# Design review: a nanobody against a YokE-like PH domain-containing protein

The target was the YokE-like PH domain-containing protein of Enterococcus asini.

Target sequence: MENVTDFQQVFSPTQQFLLLQAYVDQVLTEAELLNFSLLETTDQVPVVFYSKGMLVITPAVDFDQFSHAFYPAKDLGLRQAQEKLEITASTGHWELAFQDEAEARQMKADLTYLLQQTAEQ

Starting nanobody, numbered sequentially rather than by an antibody scheme: QWQLVESGGGLVQAGGSLRLSCTASGFTISRLLLGWYRQTAGNEREWVAFIYRYDRTAYADSVKGRFTISRDNAKNTVYLQMNSLKPEDTAVYYCAAIDFIRGRFSWGQGTPVTVSS

Co-folded model of the target and the binder:
Amino acid sequence: MENVTDFQQVFSPTQQFLLLQAYVDQVLTEAELLNFSLLETTDQVPVVFYSKGMLVITPAVDFDQFSHAFYPAKDLGLRQAQEKLEITASTGHWELAFQDEAEARQMKADLTYLLQQTAEQ
Amino acid sequence: QWQLVESGGGLVQAGGSLRLSCTASGFTISRLLLGWYRQTAGNEREWVAFIYRYDRTAYADSVKGRFTISRDNAKNTVYLQMNSLKPEDTAVYYCAAIDFIRGRFSWGQGTPVTVSS
């Protein structure tokens, strides 16, 4: 396996986000990339919602590698509590936080719609 | 073997233009993150630009509006068009190809660019 081999590079926060976006771009299909949401949990875990469900992404410390766990849409529950949105699956739980209740409510609606659109897959 | 080869660097006066090329061999670039970095003596490599799988691009603030990254998948080649060059653009320019699915980062050997005032 070939790695980043000839220098040690610390990626800036801007570059880290761009690399994360590139990972998502390489994991999702062209159709899936037309409608997805990349969000961050309250404990700073990147998550992607798309038509099939949710990816929970684990960046390597150096942001030179990524991995993910997949949670199918039928396994996900979304519950709002004030300005927060709780995400539950049979084997996990995550929390998103927003500026206020209205933003959390809108995001819950958006994610519910997104998760229902092509669940046939 | 996964290899990137840069070309097109040289000496140019301020206000001029250069086009850098980087050709990949041993792998296909079409779905990878491709980019350019640059490095001056005694400093870390500075990010310049990325081009994504479906041609979305991103640029460092210092080059935005002056530099354009592009690619030709049929030629397995990525380009950096550098316009309105400034002396502070003087650096060795490295291309990069990043395949997160296979876990591979590759760099070219670098091509030097000198912008004289």

All structures and effects described here were computed, and none was measured by experiment.

## 1. Ile101Pro+Phe105Ile

Ile101Pro+Phe105Ile was predicted to weaken binding relative to the starting design, which remained the baseline. In the binder's CDR3 loop, Ile101 had packed against target Gln26 and Val27, and Phe105 against target Asp64. The variant could not be placed reliably, so its contacts were unknown and neither substitution could be singled out.

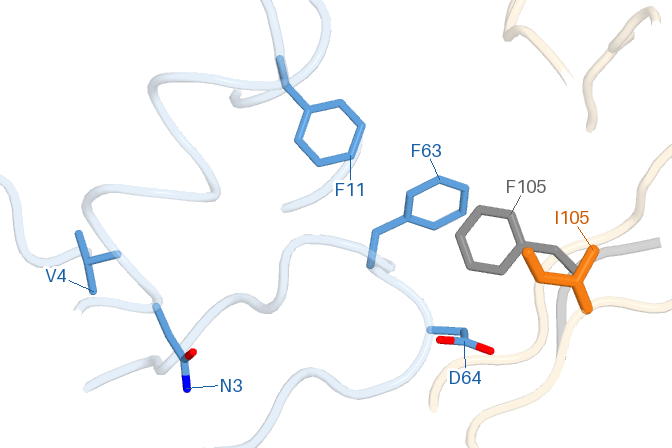
Phe105Ile near target Phe11, Phe63 and Asp64, with the old side chain gray, the new one orange and target residues blue. Only one of the repeated predictions is pictured each time, with dashes for its possible hydrogen bonds; the discussion ignores those that don't recur across predictions.

## 2. Asp99Asn+Ile101Pro

The Asp99Asn+Ile101Pro variant was predicted to associate less readily than the baseline. Asp99 in CDR3 had only grazed target Gln26, and again no dependable binding geometry emerged. Proline at 101, which restricts the backbone and lacks an amide hydrogen, was the common suspect, although it was not tested alone.

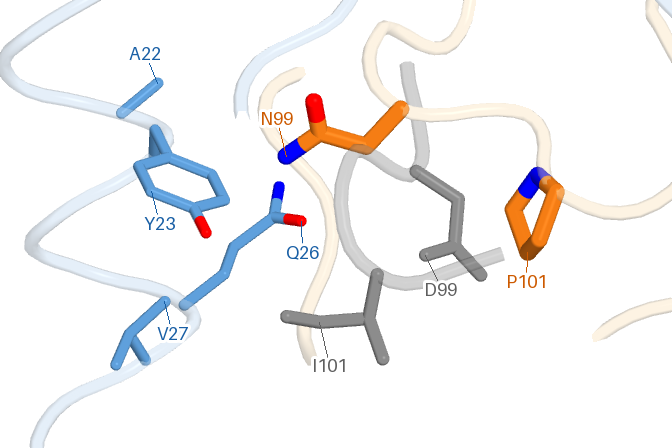
Asp99Asn+Ile101Pro laid onto the baseline pose, beside target Tyr23, Gln26 and Val27.

## 3. Arg31Tyr+Phe50Tyr

Following Arg31Tyr+Phe50Tyr, the target was expected to be bound worse than by the baseline. Arg31 in CDR1 had brushed target Gln26, while Phe50 in CDR2 had rested on target Leu18 and Leu19. A hydroxyl might suit those leucines poorly, but the variant's placement was too uncertain to tell.

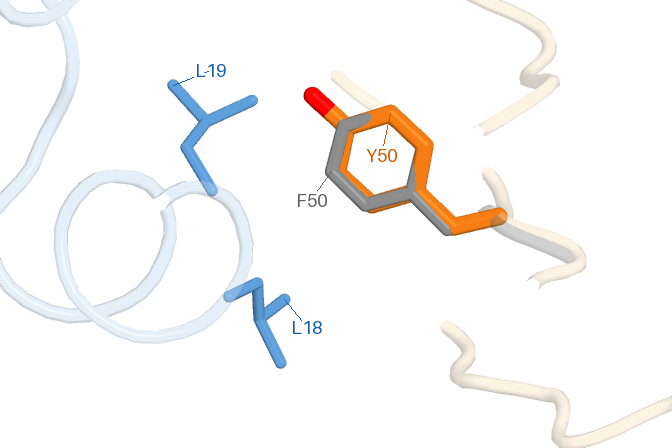
Phe50Tyr laid onto the baseline pose, beside target Leu18 and Leu19.

## 4. Leu32Thr+Phe100Leu

With Leu32Thr+Phe100Leu, the modelled association seemed to hold, and the baseline stayed. Either residue at CDR1 position 32 only skimmed target Gln26. In CDR3, Leu100 kept phenylalanine's packing on target Leu19, Ala22, Tyr23 and Phe66, though not on Gln26. The loop's backbone gained hydrogen bonds to target Gln65 and Phe66, without a net benefit.

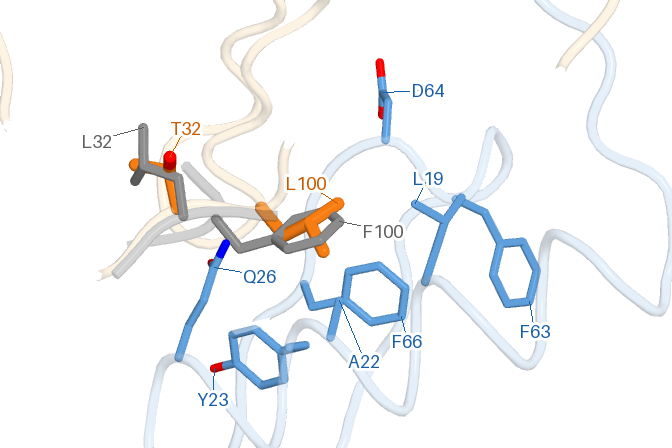
Leu32Thr+Phe100Leu with target Leu19, Ala22, Tyr23, Gln26 and Phe66.

## 5. Tyr52Phe

Tyr52Phe improved predicted binding and became part of the baseline. This CDR2 residue gave up its hydrogen bond to the backbone of target Leu18 and packed against that residue instead, still covering target Gln21 and Ala22. Framework Tyr37 gained a hydrogen bond to target Gln15. A plain ring apparently suited this helix face, perhaps because the hydroxyl's bond had not repaid the cost of removing it from water.

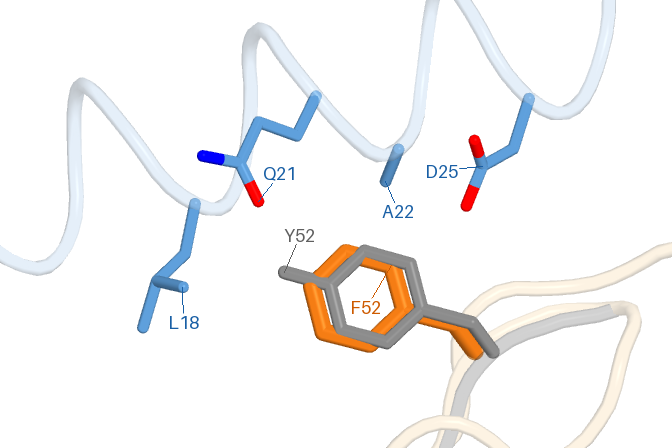
Tyr52Phe with target Leu18, Gln21, Ala22 and Asp25.

## 6. Phe100Leu

The Phe100Leu variant was predicted to associate more readily than the baseline and replaced it. Leucine retained the ring's packing partners and the backbone hydrogen bond to target Gln26, and added a backbone-to-backbone bond with target Phe66. Binder Ile101 now packed on target Tyr23 and bonded through its backbone to target Gln65.

The smaller side chain probably let the loop settle closer. Leu32Thr may have masked this benefit in variant 4, though that design also differed at position 52.

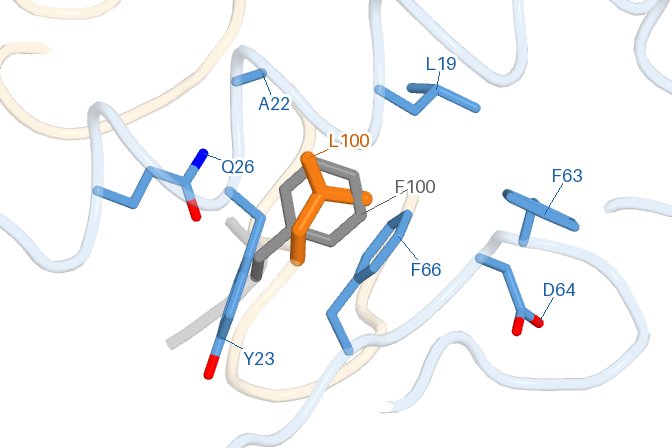
Phe100Leu with target Leu19, Ala22, Tyr23, Gln26 and Phe66.

## 7. Tyr54Leu+Ile101Val

Following Tyr54Leu+Ile101Val, the target was expected to be bound better, and both substitutions entered the baseline. Leu54 in CDR2 lay against target Glu30 and Leu33, as tyrosine had. Val101 kept the contacts with target Tyr23 and Gln65 but released Gln26 and Val27.

Binder Arg31 took over from Arg53 in bonding to the backbone of target Gln26, and Arg53 reached that of target Leu28. Binder Arg56 lost a salt bridge to target Asp25. The gain could not be assigned to either substitution alone.

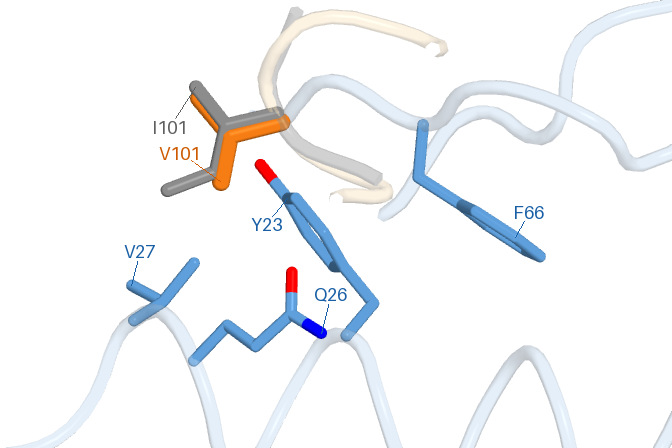
Ile101Val with target Tyr23, Gln26, Val27 and Phe66.

## 8. Leu100Pro

Leu100Pro greatly weakened predicted binding. Proline preserved the backbone bond with target Phe66 but lost packing on target Leu19 and Asp64, and the backbone hydrogen bonds from binder positions 98 and 100 to target Gln26 disappeared. Proline's constrained ring and missing amide hydrogen plausibly undid this anchor.

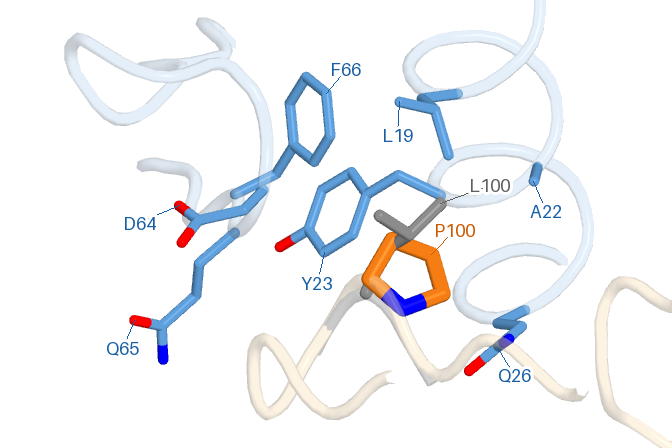
Leu100Pro with target Leu19, Tyr23, Gln26, Asp64 and Phe66.

## 9. Leu54Met+Gly103Lys

With Leu54Met+Gly103Lys, the modelled association seemed to deteriorate. Met54 still touched target Glu30 and Leu33. Lys103 in CDR3 packed on target Gln65, which glycine had hardly reached, but binder Val101 lost its backbone bond to that residue. Replacing a flexible glycine may have shifted the loop, although methionine could also have contributed.

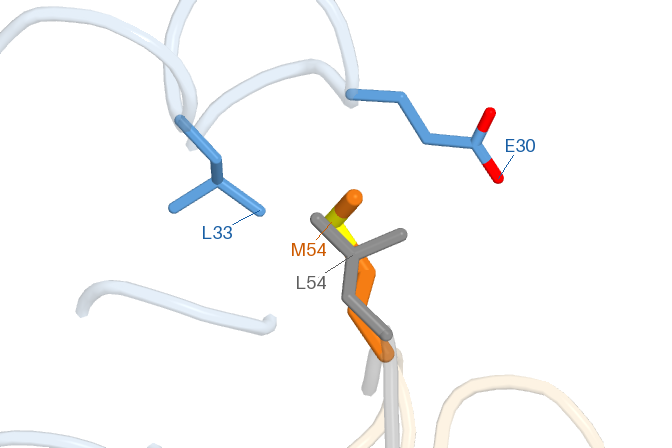
Leu54Met with target Glu30 and Leu33.

## 10. Val101Tyr

The Val101Tyr variant was predicted to associate far less readily than the baseline. Tyrosine kept both the packing on target Tyr23 and the backbone bond to target Gln65, so the contacts did not explain the drop. Its bulk was one possible cause.

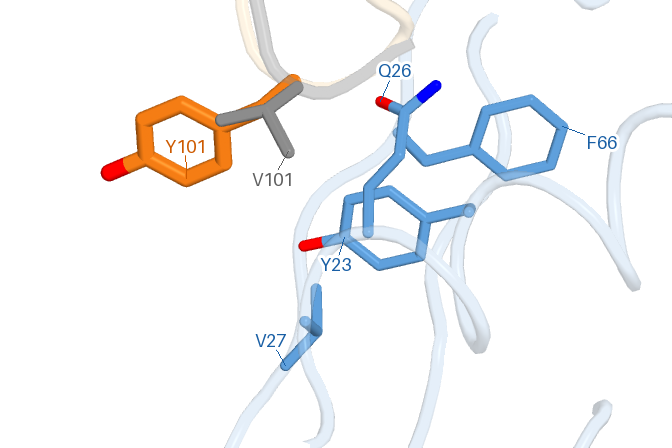
Val101Tyr with target Tyr23, Gln26, Val27 and Phe66.

## 11. Leu100His+Val101Ile

Following Leu100His+Val101Ile, the target was expected to be bound much worse than by the baseline. His100 lost the backbone bond with target Phe66, while Ile101 left target Tyr23 and Gln65 to lean on Gln26. Isoleucine had been compatible with those contacts in variant 6, so a polar histidine in a largely hydrophobic site was the likelier cause.

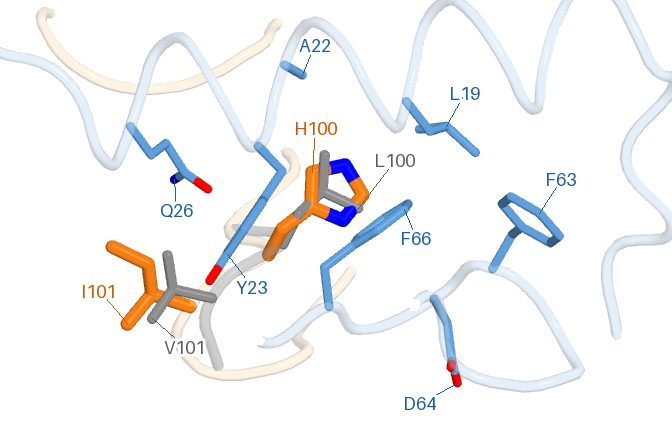
Leu100His+Val101Ile with target Leu19, Tyr23, Gln26 and Phe66.

## 12. Leu33Ile+Ser106Trp

With Leu33Ile+Ser106Trp, the computed association seemed to deteriorate sharply. Ile33 in CDR1 kept its contact with target Ala22 and added Gln26, and Trp106 in CDR3 packed on target Val4, which serine had only grazed. However, binder Phe52 lost its packing on target Leu18 and Gln21. Either the branched isoleucine or the large tryptophan may have displaced the binder from the helix.

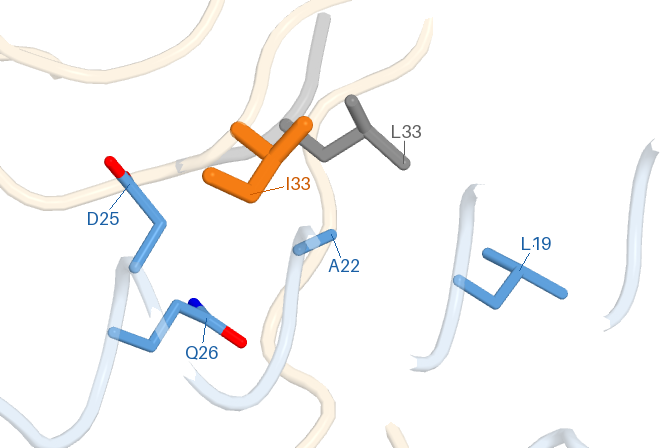
Binder Leu33Ile with target Leu19, Ala22, Asp25 and Gln26.

## 13. Phe105Tyr

Phe105Tyr was predicted to weaken binding. The ring traded target Phe11 for Phe7 and gained a hydrogen bond to the backbone of target Asp64. Meanwhile, binder Arg31 and Tyr37 lost their bonds to target Gln26 and Gln15, respectively. Accommodating the hydroxyl may have cost more elsewhere than it returned locally.

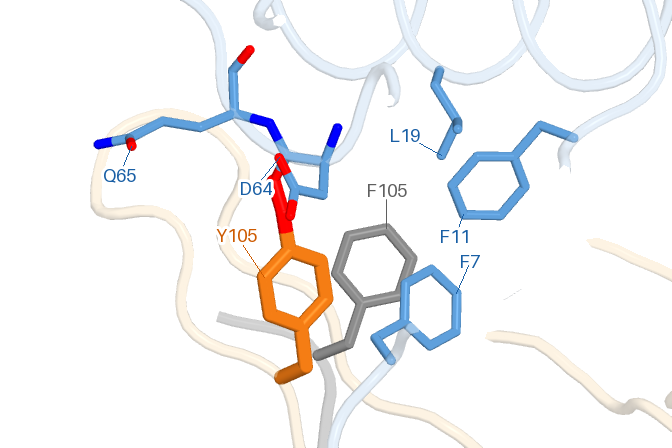
Phe105Tyr with target Phe7, Phe11 and Asp64.

## 14. Leu100Val+Val101Pro

The Leu100Val+Val101Pro variant was predicted to associate much less readily than the baseline. The loop lost its backbone bonds to target Gln65 and Phe66, Val100 fell short of target Leu19, and framework Trp107 left target Phe7. As in variants 1 and 2, proline at 101 was suspect but not isolated.

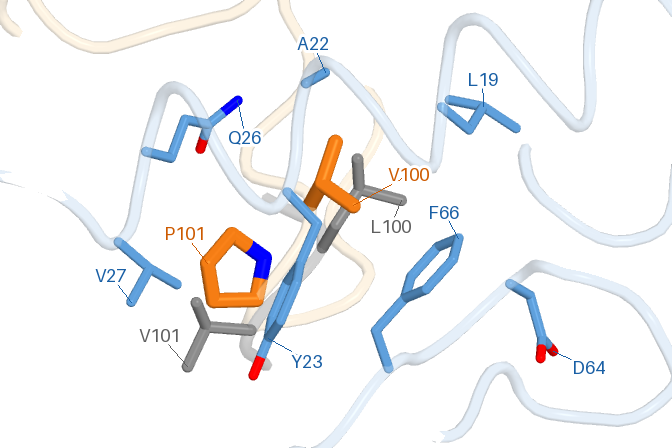
Leu100Val+Val101Pro with target Leu19, Tyr23, Gln26 and Phe66.

## 15. Phe105Leu

Following Phe105Leu, the target was expected to be bound about as well as by the baseline, which was retained. Leucine gave up the packing on target Phe11 and Asp64 and only brushed Gln9. That packing therefore appeared dispensable, even though tyrosine had been unfavorable here.

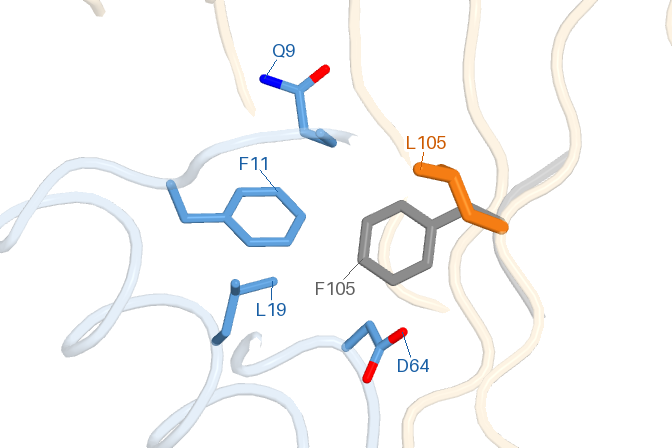
Phe105Leu with target Gln9, Phe11 and Asp64.

## 16. Arg53Thr

With Arg53Thr, the modelled association seemed to hold, leaving the baseline unchanged. Threonine in CDR2 kept the packing and the bond from its own backbone to target Asp25, but lost arginine's bonds to the backbones of target Asp25 and Leu28. Binder Arg31 moved from target Gln26 to supply those bonds, which probably compensated.

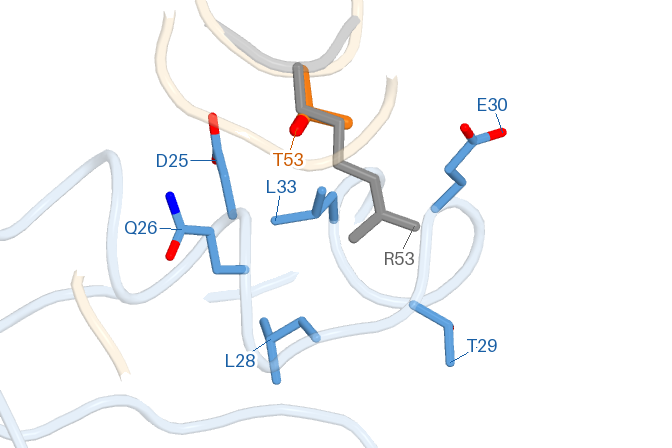
Arg53Thr with target Asp25, Gln26 and Leu28.

## 17. Phe50Met

Phe50Met weakened predicted binding. Methionine still packed on target Leu18, but the bonds from binder Arg31 to target Gln26 and from binder Tyr37 to target Gln15 were lost. The rigid ring may have seated the helix better than a flexible chain did.

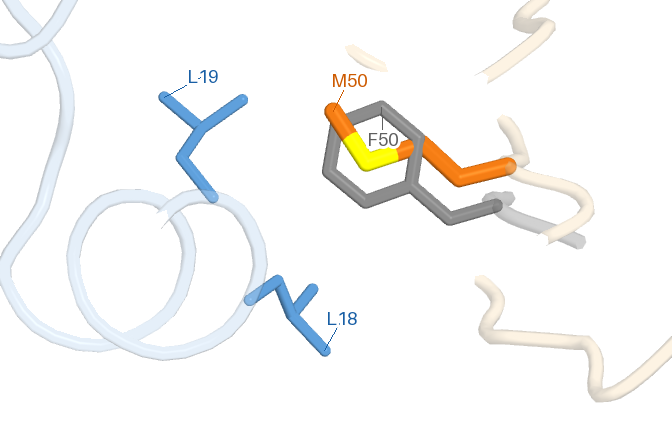
Phe50Met with target Leu18 and Leu19.

## 18. Arg56Ser+Leu100Val

The Arg56Ser+Leu100Val variant was predicted to associate about as readily as the baseline and was not carried forward. Ser56 in CDR2 lost arginine's hydrogen bond to target Gln21. Val100 kept most of leucine's packing and the backbone bonds to target Gln26 and Phe66. This tolerance of valine strengthened the case against proline in variant 14.

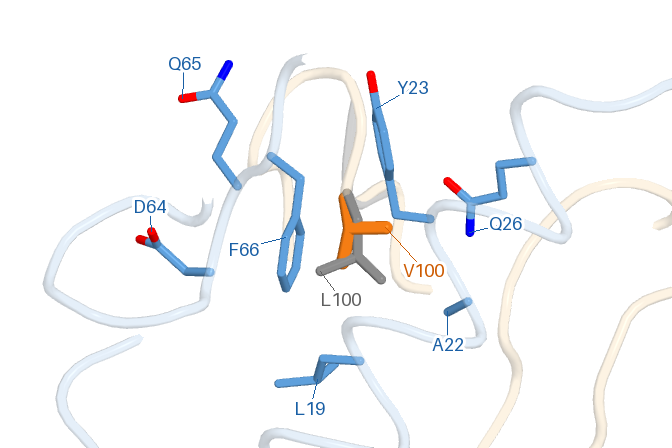
Leu100Val with target Leu19, Ala22, Tyr23, Gln26 and Phe66.

## 19. Ile98Asp

Following Ile98Asp, the target was expected to be bound far worse than by the baseline. Ile98 in CDR3 had bonded to target Gln26 through its backbone, and the variant yielded no reliable placement. The hydrophobic side chain may have supported the loop's shape in a way that a charged aspartate could not.

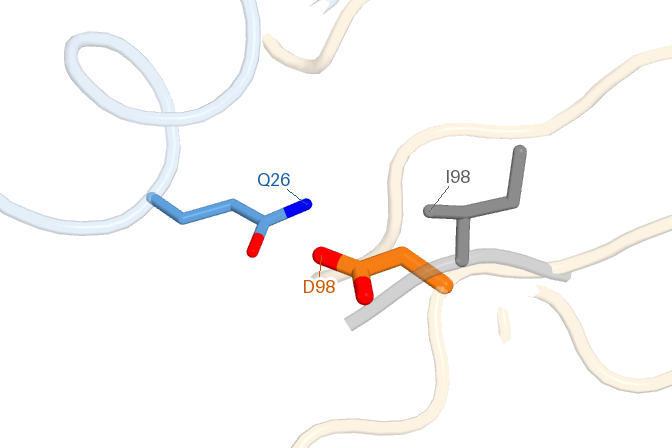
Ile98Asp laid onto the baseline pose, beside target Gln26.

## Final design

Variant 7 ranked best overall. It carried Tyr52Phe+Tyr54Leu+Phe100Leu+Ile101Val, had a confidently modelled interface, and was predicted to bind far better than the starting design.

Final sequence: QWQLVESGGGLVQAGGSLRLSCTASGFTISRLLLGWYRQTAGNEREWVAFIFRLDRTAYADSVKGRFTISRDNAKNTVYLQMNSLKPEDTAVYYCAAIDLVRGRFSWGQGTPVTVSS

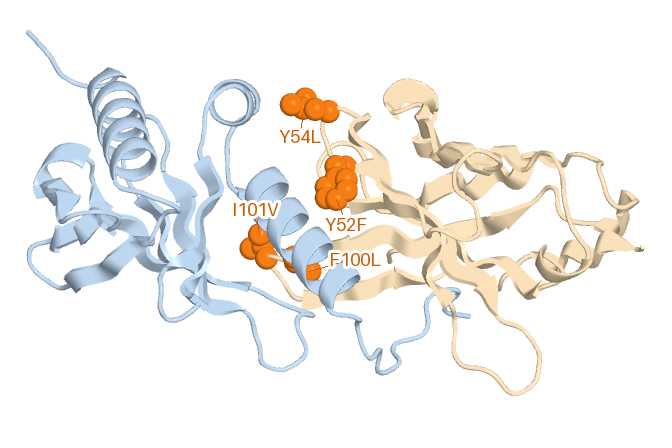
The whole final complex, with the target pale blue, the binder pale orange and side chains that differ from the start as orange spheres.

## What the predictions favored

The predictions favored a compact, nonpolar CDR3 whose backbone could bond to target Gln26, Gln65 and Phe66. Binder position 100 preferred leucine to phenylalanine against target Leu19, Ala22, Tyr23 and Phe66, and valine appeared acceptable. The best design flanked it with Ile98 and Val101.

Along target Leu18 to Asp25, the models favored phenylalanine at binder positions 50 and 52, supported by binder Leu33, Tyr37 and Trp47. Leucine served at 54 against target Glu30 and Leu33, although its own contribution was not isolated. There was room for threonine at 53, leucine at 105 and, alongside Val100, serine at 56.

The predictions argued most strongly against aspartate at binder position 98, proline at 100 and tyrosine at 101, and also against methionine at 50 and tyrosine at 105. Paired substitutions cast doubt on histidine at 100, proline at 101, Arg31Tyr+Phe50Tyr, Leu54Met+Gly103Lys and Leu33Ile+Ser106Trp. Preserving the helix packing and the CDR3 backbone bonds generally appeared more valuable than adding new contacts.